Design review: a nanobody against a PqqD family protein

The target is a PqqD family protein from Alphaproteobacteria, possibly one domain of a longer chain.

Target sequence: MIFPPETVFTRSPDPLTTEIDGDVVMMDLASSAYFNLDSIGAAIWARLETPTRFEDLCGELHARYDAPLDIIRRDVAALLADMLTHGLVRKEAT

Starting nanobody: QVQLQESGGGLVQPGGSLRLSCAASGTLVEYQDLGWYRQAPGKERELVASIMSSGLLEYAESVEGRFTISRDNVKNTLYLQMNSLKPEDTAMYYCRDFNTDSWGQGTQVTVSS

Computed backbone of the complex, before any changes:
């Protein structure tokens, strides 16, 4: 599912995070589960240190990566949806 | 109809490595949420690792840093690379497709010296 372009995302403060060899490793304290993000996911995570609009996130990735914007939007939305489900990111109220 | 077939289990010494494979048919691993579970004798089946279609990975605390889940979309196969194996990793390992709730028949991993 694609988010509205103006949707604002930010990191959840709940997981403990660290970087290992360009990947982000996150631990959910409630479940003791570990989550990993690859280099593209790590780039998204880095940008979400500051509240970021979906359209701006996708645009910045499009400027950095040689992929069609439609593909970037689809893939970013899928990852954000999974991260929302696991409480790794939050949508901010508008 | 989704079918999953595990392979790659066996007997290995502590500190050893194994690579499990899960060949899928009737679905494309690229678009599925998939995982590896294990069940030791007398214990409940537990999640070891999962890979979402988005690429988000999850690992149980007991295997973090030692096991790596991955997939090959060309071969339509899910993998579990298991390094630094310990006796407590001894179990039957199962592949699961979360979207269809399909399971393989399992492959035995035994870590013993």
């Amino acid at each position: 599912m694609i988010f509205p372009p103006e949707t604002v995302f930010t990191r959840s403060p709940d997981p403990l995070t660290t970087e290992i060899d360009g990947d982000v490793v996150m631990m959910d304290l409630a479940s003791s589960a570990y989550f990993n993000l690859d280099s593209i996911g790590a780039a998204i995570w880095a940008r979400l240190e500051t509240p970021t609009r979906f359209e701006d996130l996708c645009g910045e990735l499009h400027a950095r990566y040689d992929a069609p914007l439609d593909i970037i939007r689809r893939d970013v939305a899928a990852l954000l949806a999974d991260m929302l489900t696991h409480g790794l990111v939050r949508k901010e109220a508008t | 109809q989704v079918q999953l077939q595990e392979s790659g289990g066996g007997l290995v010494q502590p500190g050893g490595s194994l690579r499990l494979s899960c060949a899928a048919s009737g679905t494309l691993v690229e678009y599925q949420d998939l995982g590896w579970y294990r069940q030791a004798p007398g214990k409940e089946r537990e999640l070891v690792a999962s890979i979402m279609s988005s690429g988000l990975l999850e690992y149980a605390e007991s295997v973090e840093g030692r096991f790596t889940i991955s997939r090959d979309n060309v071969k339509n196969t899910l993998y579990l690379q298991m390094n630094s194996l310990k006796p407590e990793d001894t179990a039957m390992y199962y592949c699961r497709d979360f979207n269809t709730d399909s399971w393989g028949q399992g492959t035995q991993v035994t870590v013993s010296s």

Every structure and every outcome described here is computed; none of it has been measured in a laboratory. Residues are numbered sequentially along each chain shown.

The first variant changes leucine 57 to alanine, and it ranks far lower than the starting design. Leu57 sits in CDR2, the second of the nanobody's variable loops. There its backbone hydrogen-bonds with the backbone of the target's Asn36, and its side chain rests against the same residue. Alanine keeps only a stub of that side chain. The prediction gives no trustworthy pose for the variant, so the contacts cannot show what causes the loss. Leucine stays.

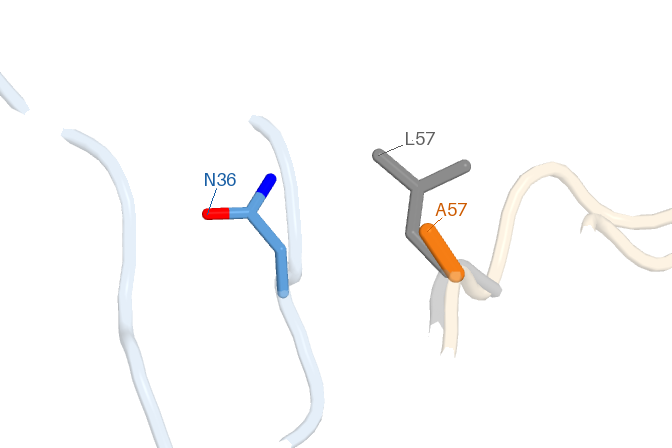
Leucine 57 to alanine, with the old side chain in gray, the new one in orange and the target's Asn36 in blue. Here and below, any dashes link polar atoms that lie close in one sampled model; some don't hold up in repeat predictions, and the text doesn't count them.

Next, still on the starting design, comes glutamate 58 to arginine. The calculation disfavors it, by a plain margin. Glu58 is the next CDR2 residue along, and it lies against the target's Ala33 and Phe35. Arginine reverses the charge and is longer, yet it touches the same two residues. The listed contacts therefore do not explain the drop; the reversed charge may matter, but that is only an inference. Glutamate is kept.

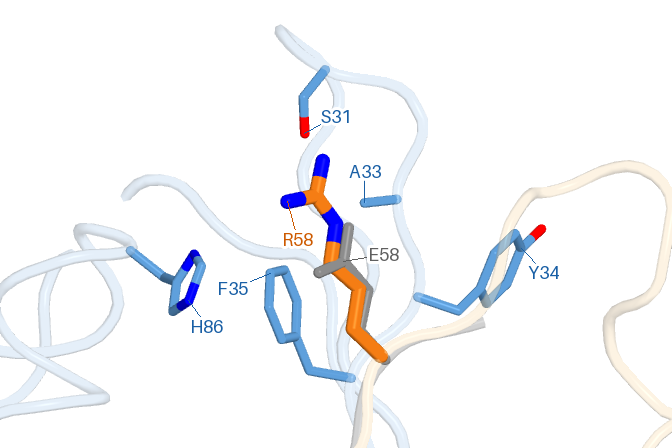
Close-up of glutamate 58 to arginine, with the target's Ser31, Ala33, Tyr34, Phe35 and His86.

The third variant takes serine 54 to isoleucine, a strongly harmful edit by prediction. Ser54, also in CDR2, is a small residue packed against Ala78 and Leu79 on a target helix, and it hydrogen-bonds to Asp82 on that helix. Isoleucine is bulkier, and its side chain cannot hydrogen-bond. Losing the polar partner of Asp82 is a likely part of the cost, though no reliable pose emerges to confirm it. The starting design remains the best so far.

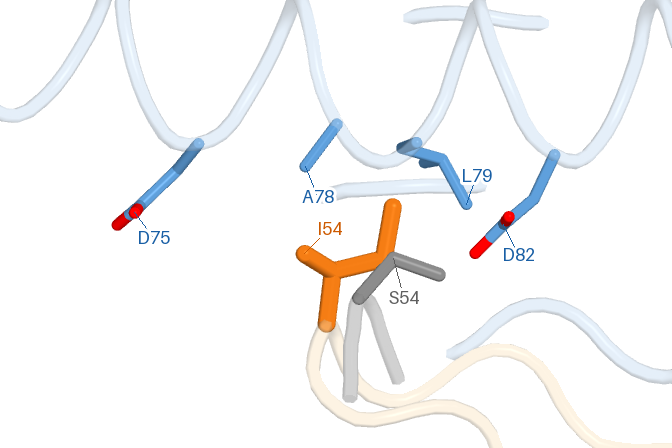
Serine 54 to isoleucine, laid onto the earlier design's pose, with the target's Asp75, Ala78, Leu79 and Asp82.

At the same position, serine 54 to phenylalanine is also predicted to destabilize the complex severely. Ser54 starts from the same contacts, with Ala78, Leu79 and Asp82. Phenylalanine brings a large aromatic ring and, like isoleucine, has no side-chain group to hydrogen-bond with Asp82. That missing polarity probably contributes, but again the model settles on no dependable pose, so the new contacts are unknown. Serine is retained.

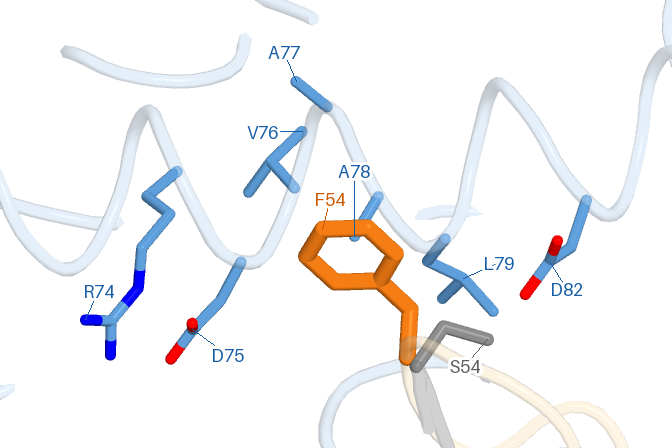
Serine 54 to phenylalanine, laid onto the earlier design's pose, with the target's Arg74, Asp75, Val76, Ala77, Ala78, Leu79 and Asp82.

Returning to position 57, leucine to lysine is favored by the calculation, a plain predicted gain over the starting design. The backbone hydrogen bonding with the target's Asn36 survives, while the leucine side chain's packing on Asn36 disappears. Lysine makes no new listed contact in exchange, so the contacts do not explain the improvement. They do suggest that the greasy contact with a polar asparagine is dispensable. Lysine 57 is carried forward.

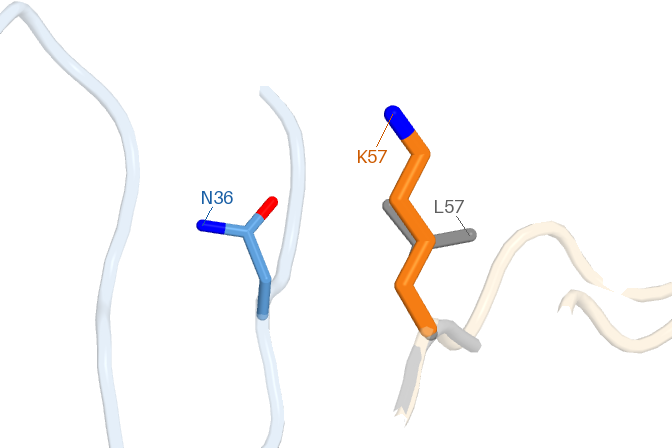
Close-up of leucine 57 to lysine, with the target's Asn36.

On the design with Lys57, the next edit is tyrosine 59 to tryptophan, and it ranks far higher. Tyr59, near the end of CDR2, has backbone hydrogen bonding with the target's Tyr34. Tryptophan preserves it and adds side-chain packing on Val25, Tyr34, Phe35 and Asn36, all on target strands. A larger aromatic surface against these mostly nonpolar or aromatic neighbors is a reasonable explanation for the gain. Trp59 joins Lys57 in the best design so far.

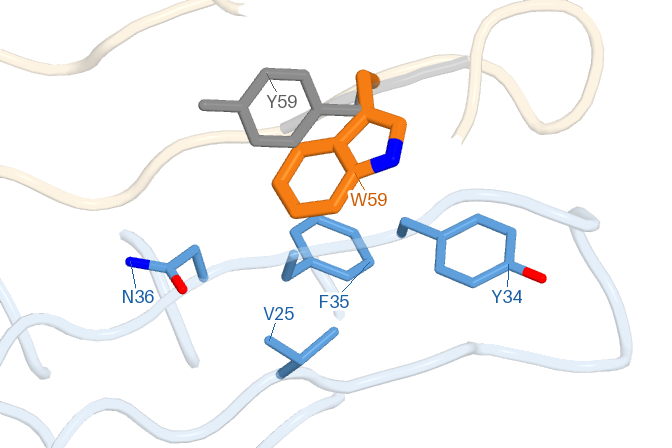
Close-up of tyrosine 59 to tryptophan, with the target's Val25, Tyr34, Phe35 and Asn36.

Serine 54 to glycine, made on that design, is predicted to be very harmful. Ser54's side chain is gone, and with it the packing on Ala78 and Leu79. The backbones of Gly54, Gly55 and Leu56 now hydrogen-bond to the target's Asp82, and Leu56 also packs on His86, while Glu61 loses its contact with Ser32. The added backbone bonds evidently do not make up the loss, perhaps because glycine has no side chain to fill the serine's place. The edit is dropped.

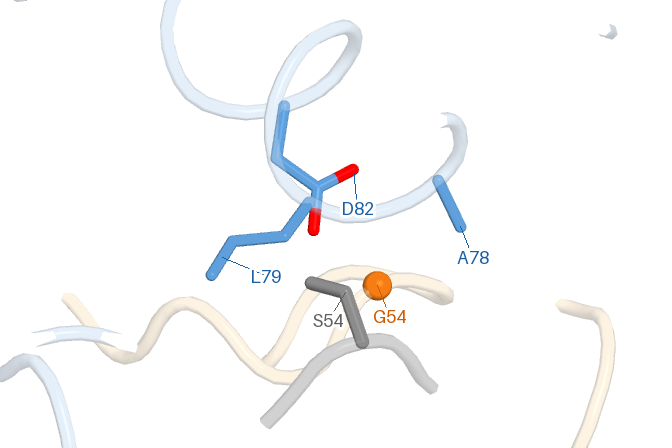
Close-up of serine 54 to glycine, with the target's Ala78, Leu79 and Asp82.

Tryptophan 59 to methionine gives a large predicted loss. The backbone hydrogen bonding with Tyr34 remains, but all of the tryptophan's packing on Val25, Tyr34, Phe35 and Asn36 is gone. Elsewhere, the binder's Leu56 picks up a contact with the target's Leu88. Methionine is nonpolar too, so greasiness alone does not seem to be enough here; the broad aromatic ring system is the likelier asset. Trp59 stays in place.

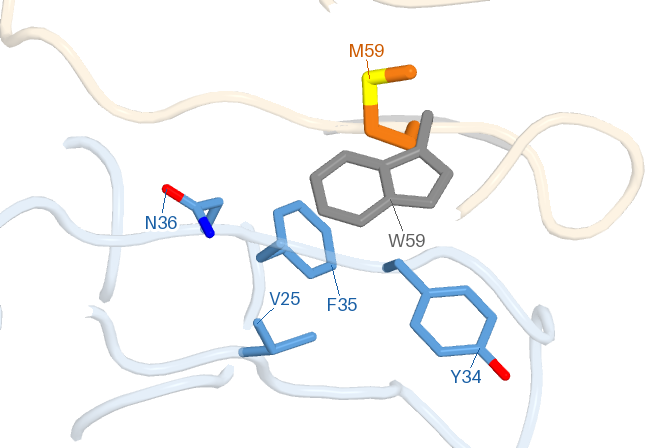
Close-up of tryptophan 59 to methionine, with the target's Val25, Tyr34, Phe35 and Asn36.

With serine 54 to glutamine, the variant ranks lower than the best design so far, plainly rather than drastically. Glutamine still packs on the target's Ala78 and Leu79 and adds Asp75, while Leu56 gains a contact with Leu37. What vanishes is the hydrogen bond to Asp82. Since the packing is otherwise kept, that lost bond is a plausible reason for the decline, even though glutamine is polar. Serine holds the position.

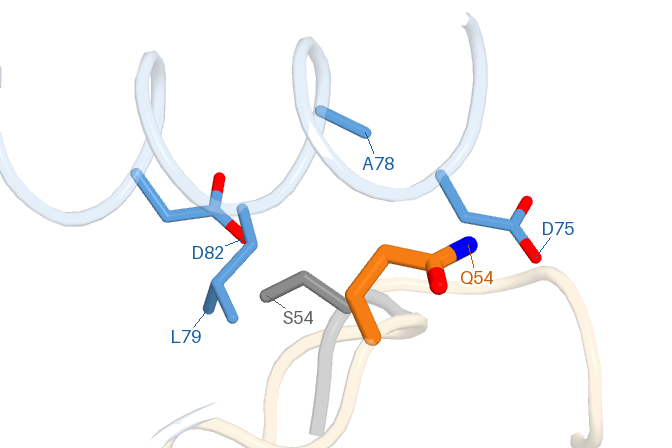
Close-up of serine 54 to glutamine, with the target's Asp75, Ala78, Leu79 and Asp82.

Lysine 57 to histidine is strongly disfavored by the calculation. Both residues show the same listed interaction, backbone hydrogen bonding with the target's Asn36, and neither side chain has a contact of its own. Histidine is a ring and is less reliably charged than lysine, but nothing in the contacts shows why that should matter so much. The result is best left unexplained, and lysine 57 is kept.

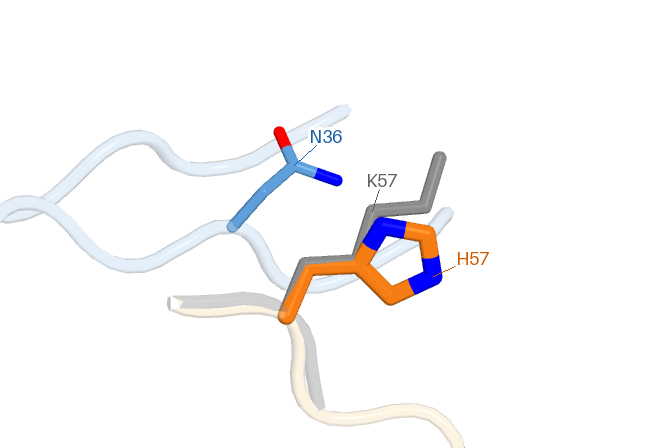
Close-up of lysine 57 to histidine, with the target's Asn36.

The neighboring edit, glycine 55 to arginine, ranks higher than the best design so far by a plain margin. Gly55 lies in CDR2 and has only a marginal contact with the target's Asn36. Arginine instead forms a salt bridge with Asp38, in a target loop. Pairing a positive side chain with a negative one is a straightforward likely source of the gain. Arg55 is carried forward alongside Lys57 and Trp59.

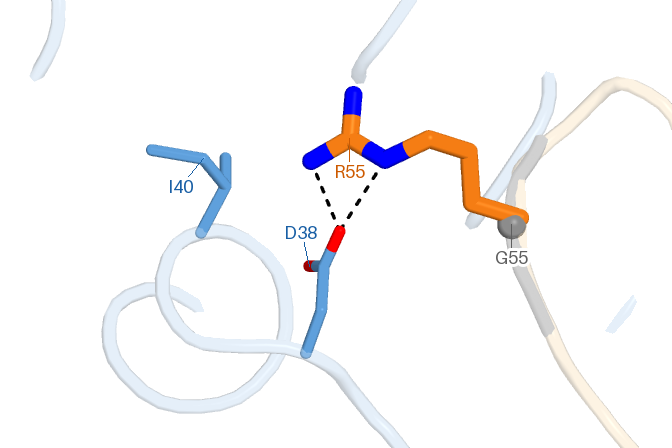
Close-up of glycine 55 to arginine, with the target's Asp38 and Ile40.

On this three-edit design, serine 54 to methionine is predicted to destabilize the complex badly. The serine still has its packing on Ala78 and Leu79 and its hydrogen bond to Asp82. Methionine is long and nonpolar, and its side chain is a poor replacement for a hydroxyl facing an aspartate. That fits the loss, although the absence of a dependable pose leaves the details open. The edit is set aside.

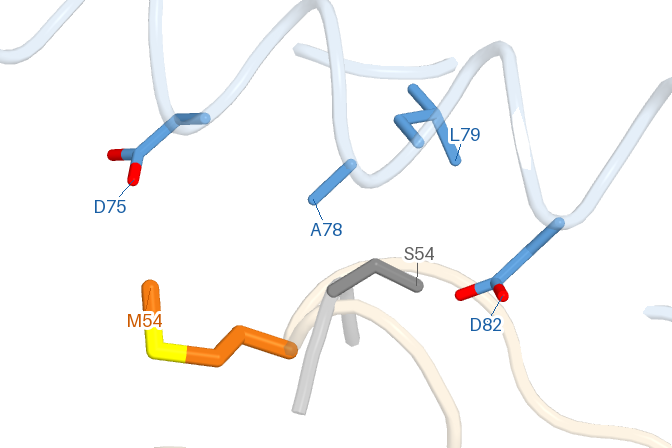
Serine 54 to methionine, with the target's Asp75, Ala78, Leu79 and Asp82.

Serine 54 to glycine comes up again, now with Arg55 present, and again the predicted loss is large. Gly54 has only a slight contact with Asp38. The binder's Ser53 partly steps in: its side chain hydrogen-bonds to the backbone of Ala78 and to Asp82, and it packs on Leu79. Meanwhile Trp59 loses Val25. Ser53 thus reaches much the same residues without rescuing the design, which suggests that a side chain at 54 itself matters. Serine stays.

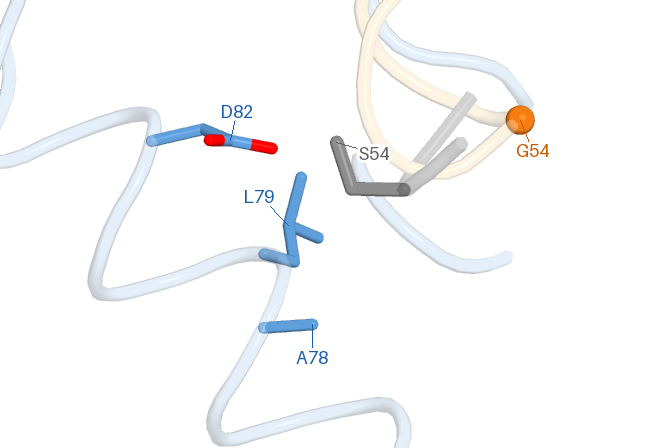
Close-up of serine 54 to glycine in the design carrying Arg55, with the target's Ala78, Leu79 and Asp82.

Serine 54 to arginine fares no better: it ranks far lower. Arg54 merely grazes Asp75 and makes none of the serine's contacts. Ser53 again forms hydrogen bonds, to the backbone of Ala78 and to Asp82, but Leu56 no longer packs on Asp82. Opposite charges nearby are evidently not sufficient; the arginine is probably too large to take the serine's place. The best design so far is unchanged.

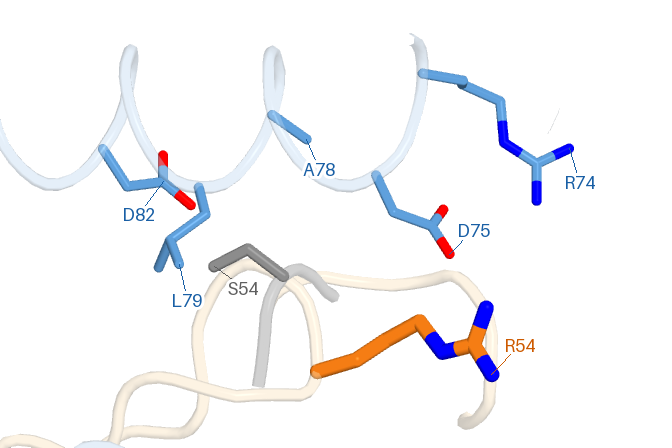
Close-up of serine 54 to arginine, with the target's Arg74, Asp75, Ala78, Leu79 and Asp82.

Arginine 55 to proline is predicted to be severely harmful. Arg55 holds the salt bridge with the target's Asp38, and proline, having no charge, cannot form one. Proline also stiffens the backbone, so the loss need not come from the charge alone. With no reliable pose, the two effects cannot be separated. Arginine is retained.

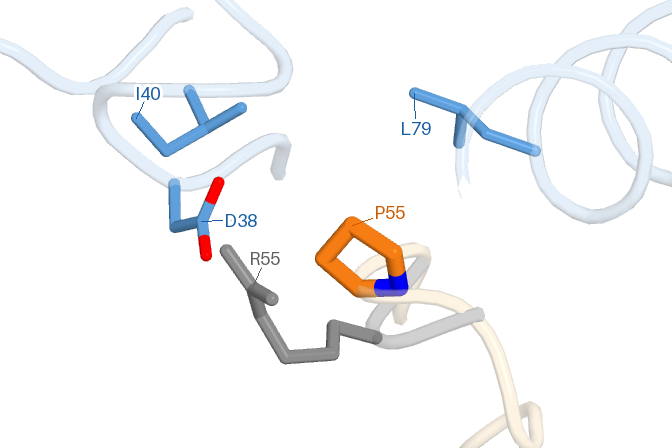
Close-up of arginine 55 to proline, with the target's Asp38, Ile40 and Leu79.

Leucine 56 to asparagine brings another large predicted loss. Leu56, in the middle of CDR2, packs on the target's Phe35 and Asp82. Asparagine is similar in size but polar, so it is likely a weaker partner for the phenylalanine ring. The prediction yields no pose firm enough to test that reading, and leucine 56 remains.

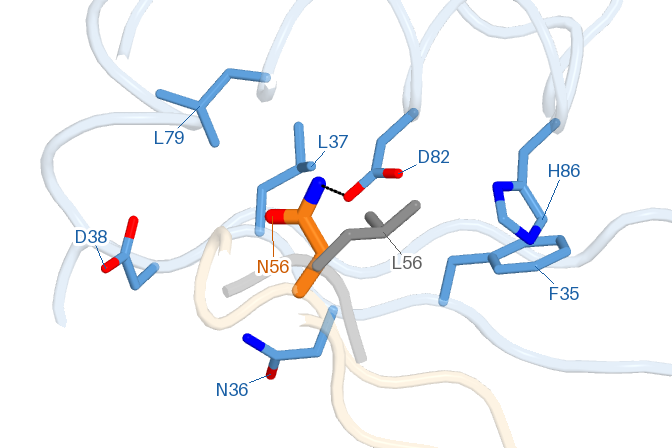
Close-up of leucine 56 to asparagine, with the target's Phe35, Asn36, Leu37, Asp38, Leu79, Asp82 and His86.

The best design overall therefore carries three edits to the starting nanobody: glycine 55 to arginine, leucine 57 to lysine and tyrosine 59 to tryptophan. Together they rank far higher than the start.

Final nanobody: QVQLQESGGGLVQPGGSLRLSCAASGTLVEYQDLGWYRQAPGKERELVASIMSSRLKEWAESVEGRFTISRDNVKNTLYLQMNSLKPEDTAMYYCRDFNTDSWGQGTQVTVSS

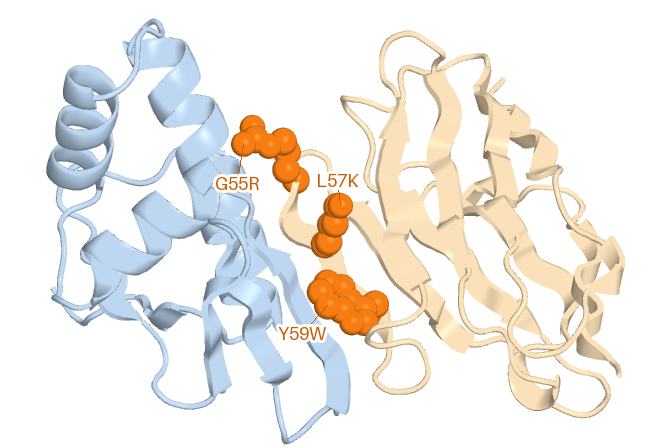
The whole final complex, with the target in pale blue, the binder in pale orange and the side chains that differ from the start as orange spheres.

For this target, the predictions favor a binder that works mainly through CDR2, set against the strand residues from Ser32 to Asn36 and the helix carrying Ala78, Leu79 and Asp82. Position 54 wants a small side chain that can hydrogen-bond to Asp82 while resting on Ala78 and Leu79. Every replacement tried there ranks lower, whether nonpolar, aromatic, charged or absent; glutamine, polar and still packed, loses least. Position 59 wants a broad aromatic side chain: tryptophan outranks tyrosine, and methionine falls far behind tryptophan.

Position 55 favors a positive charge that can reach Asp38, and proline is best avoided. Position 56 favors a nonpolar side chain against Phe35, though asparagine is the only alternative tried. At 57, lysine outranks leucine, while alanine and histidine do badly in the designs where they appear; the backbone bonding with Asn36 is common to leucine, lysine and histidine, so it cannot account for the ranking. At 58, glutamate is preferred to arginine, for reasons the contacts leave open.

Beyond the edited positions, Met52 packs on Asp82, and Glu61 and Glu64 pack on Tyr34. One possible weak spot is the binder's Asp33, which lies close to the target's Asp82 with the same negative charge; no edit there has been tried.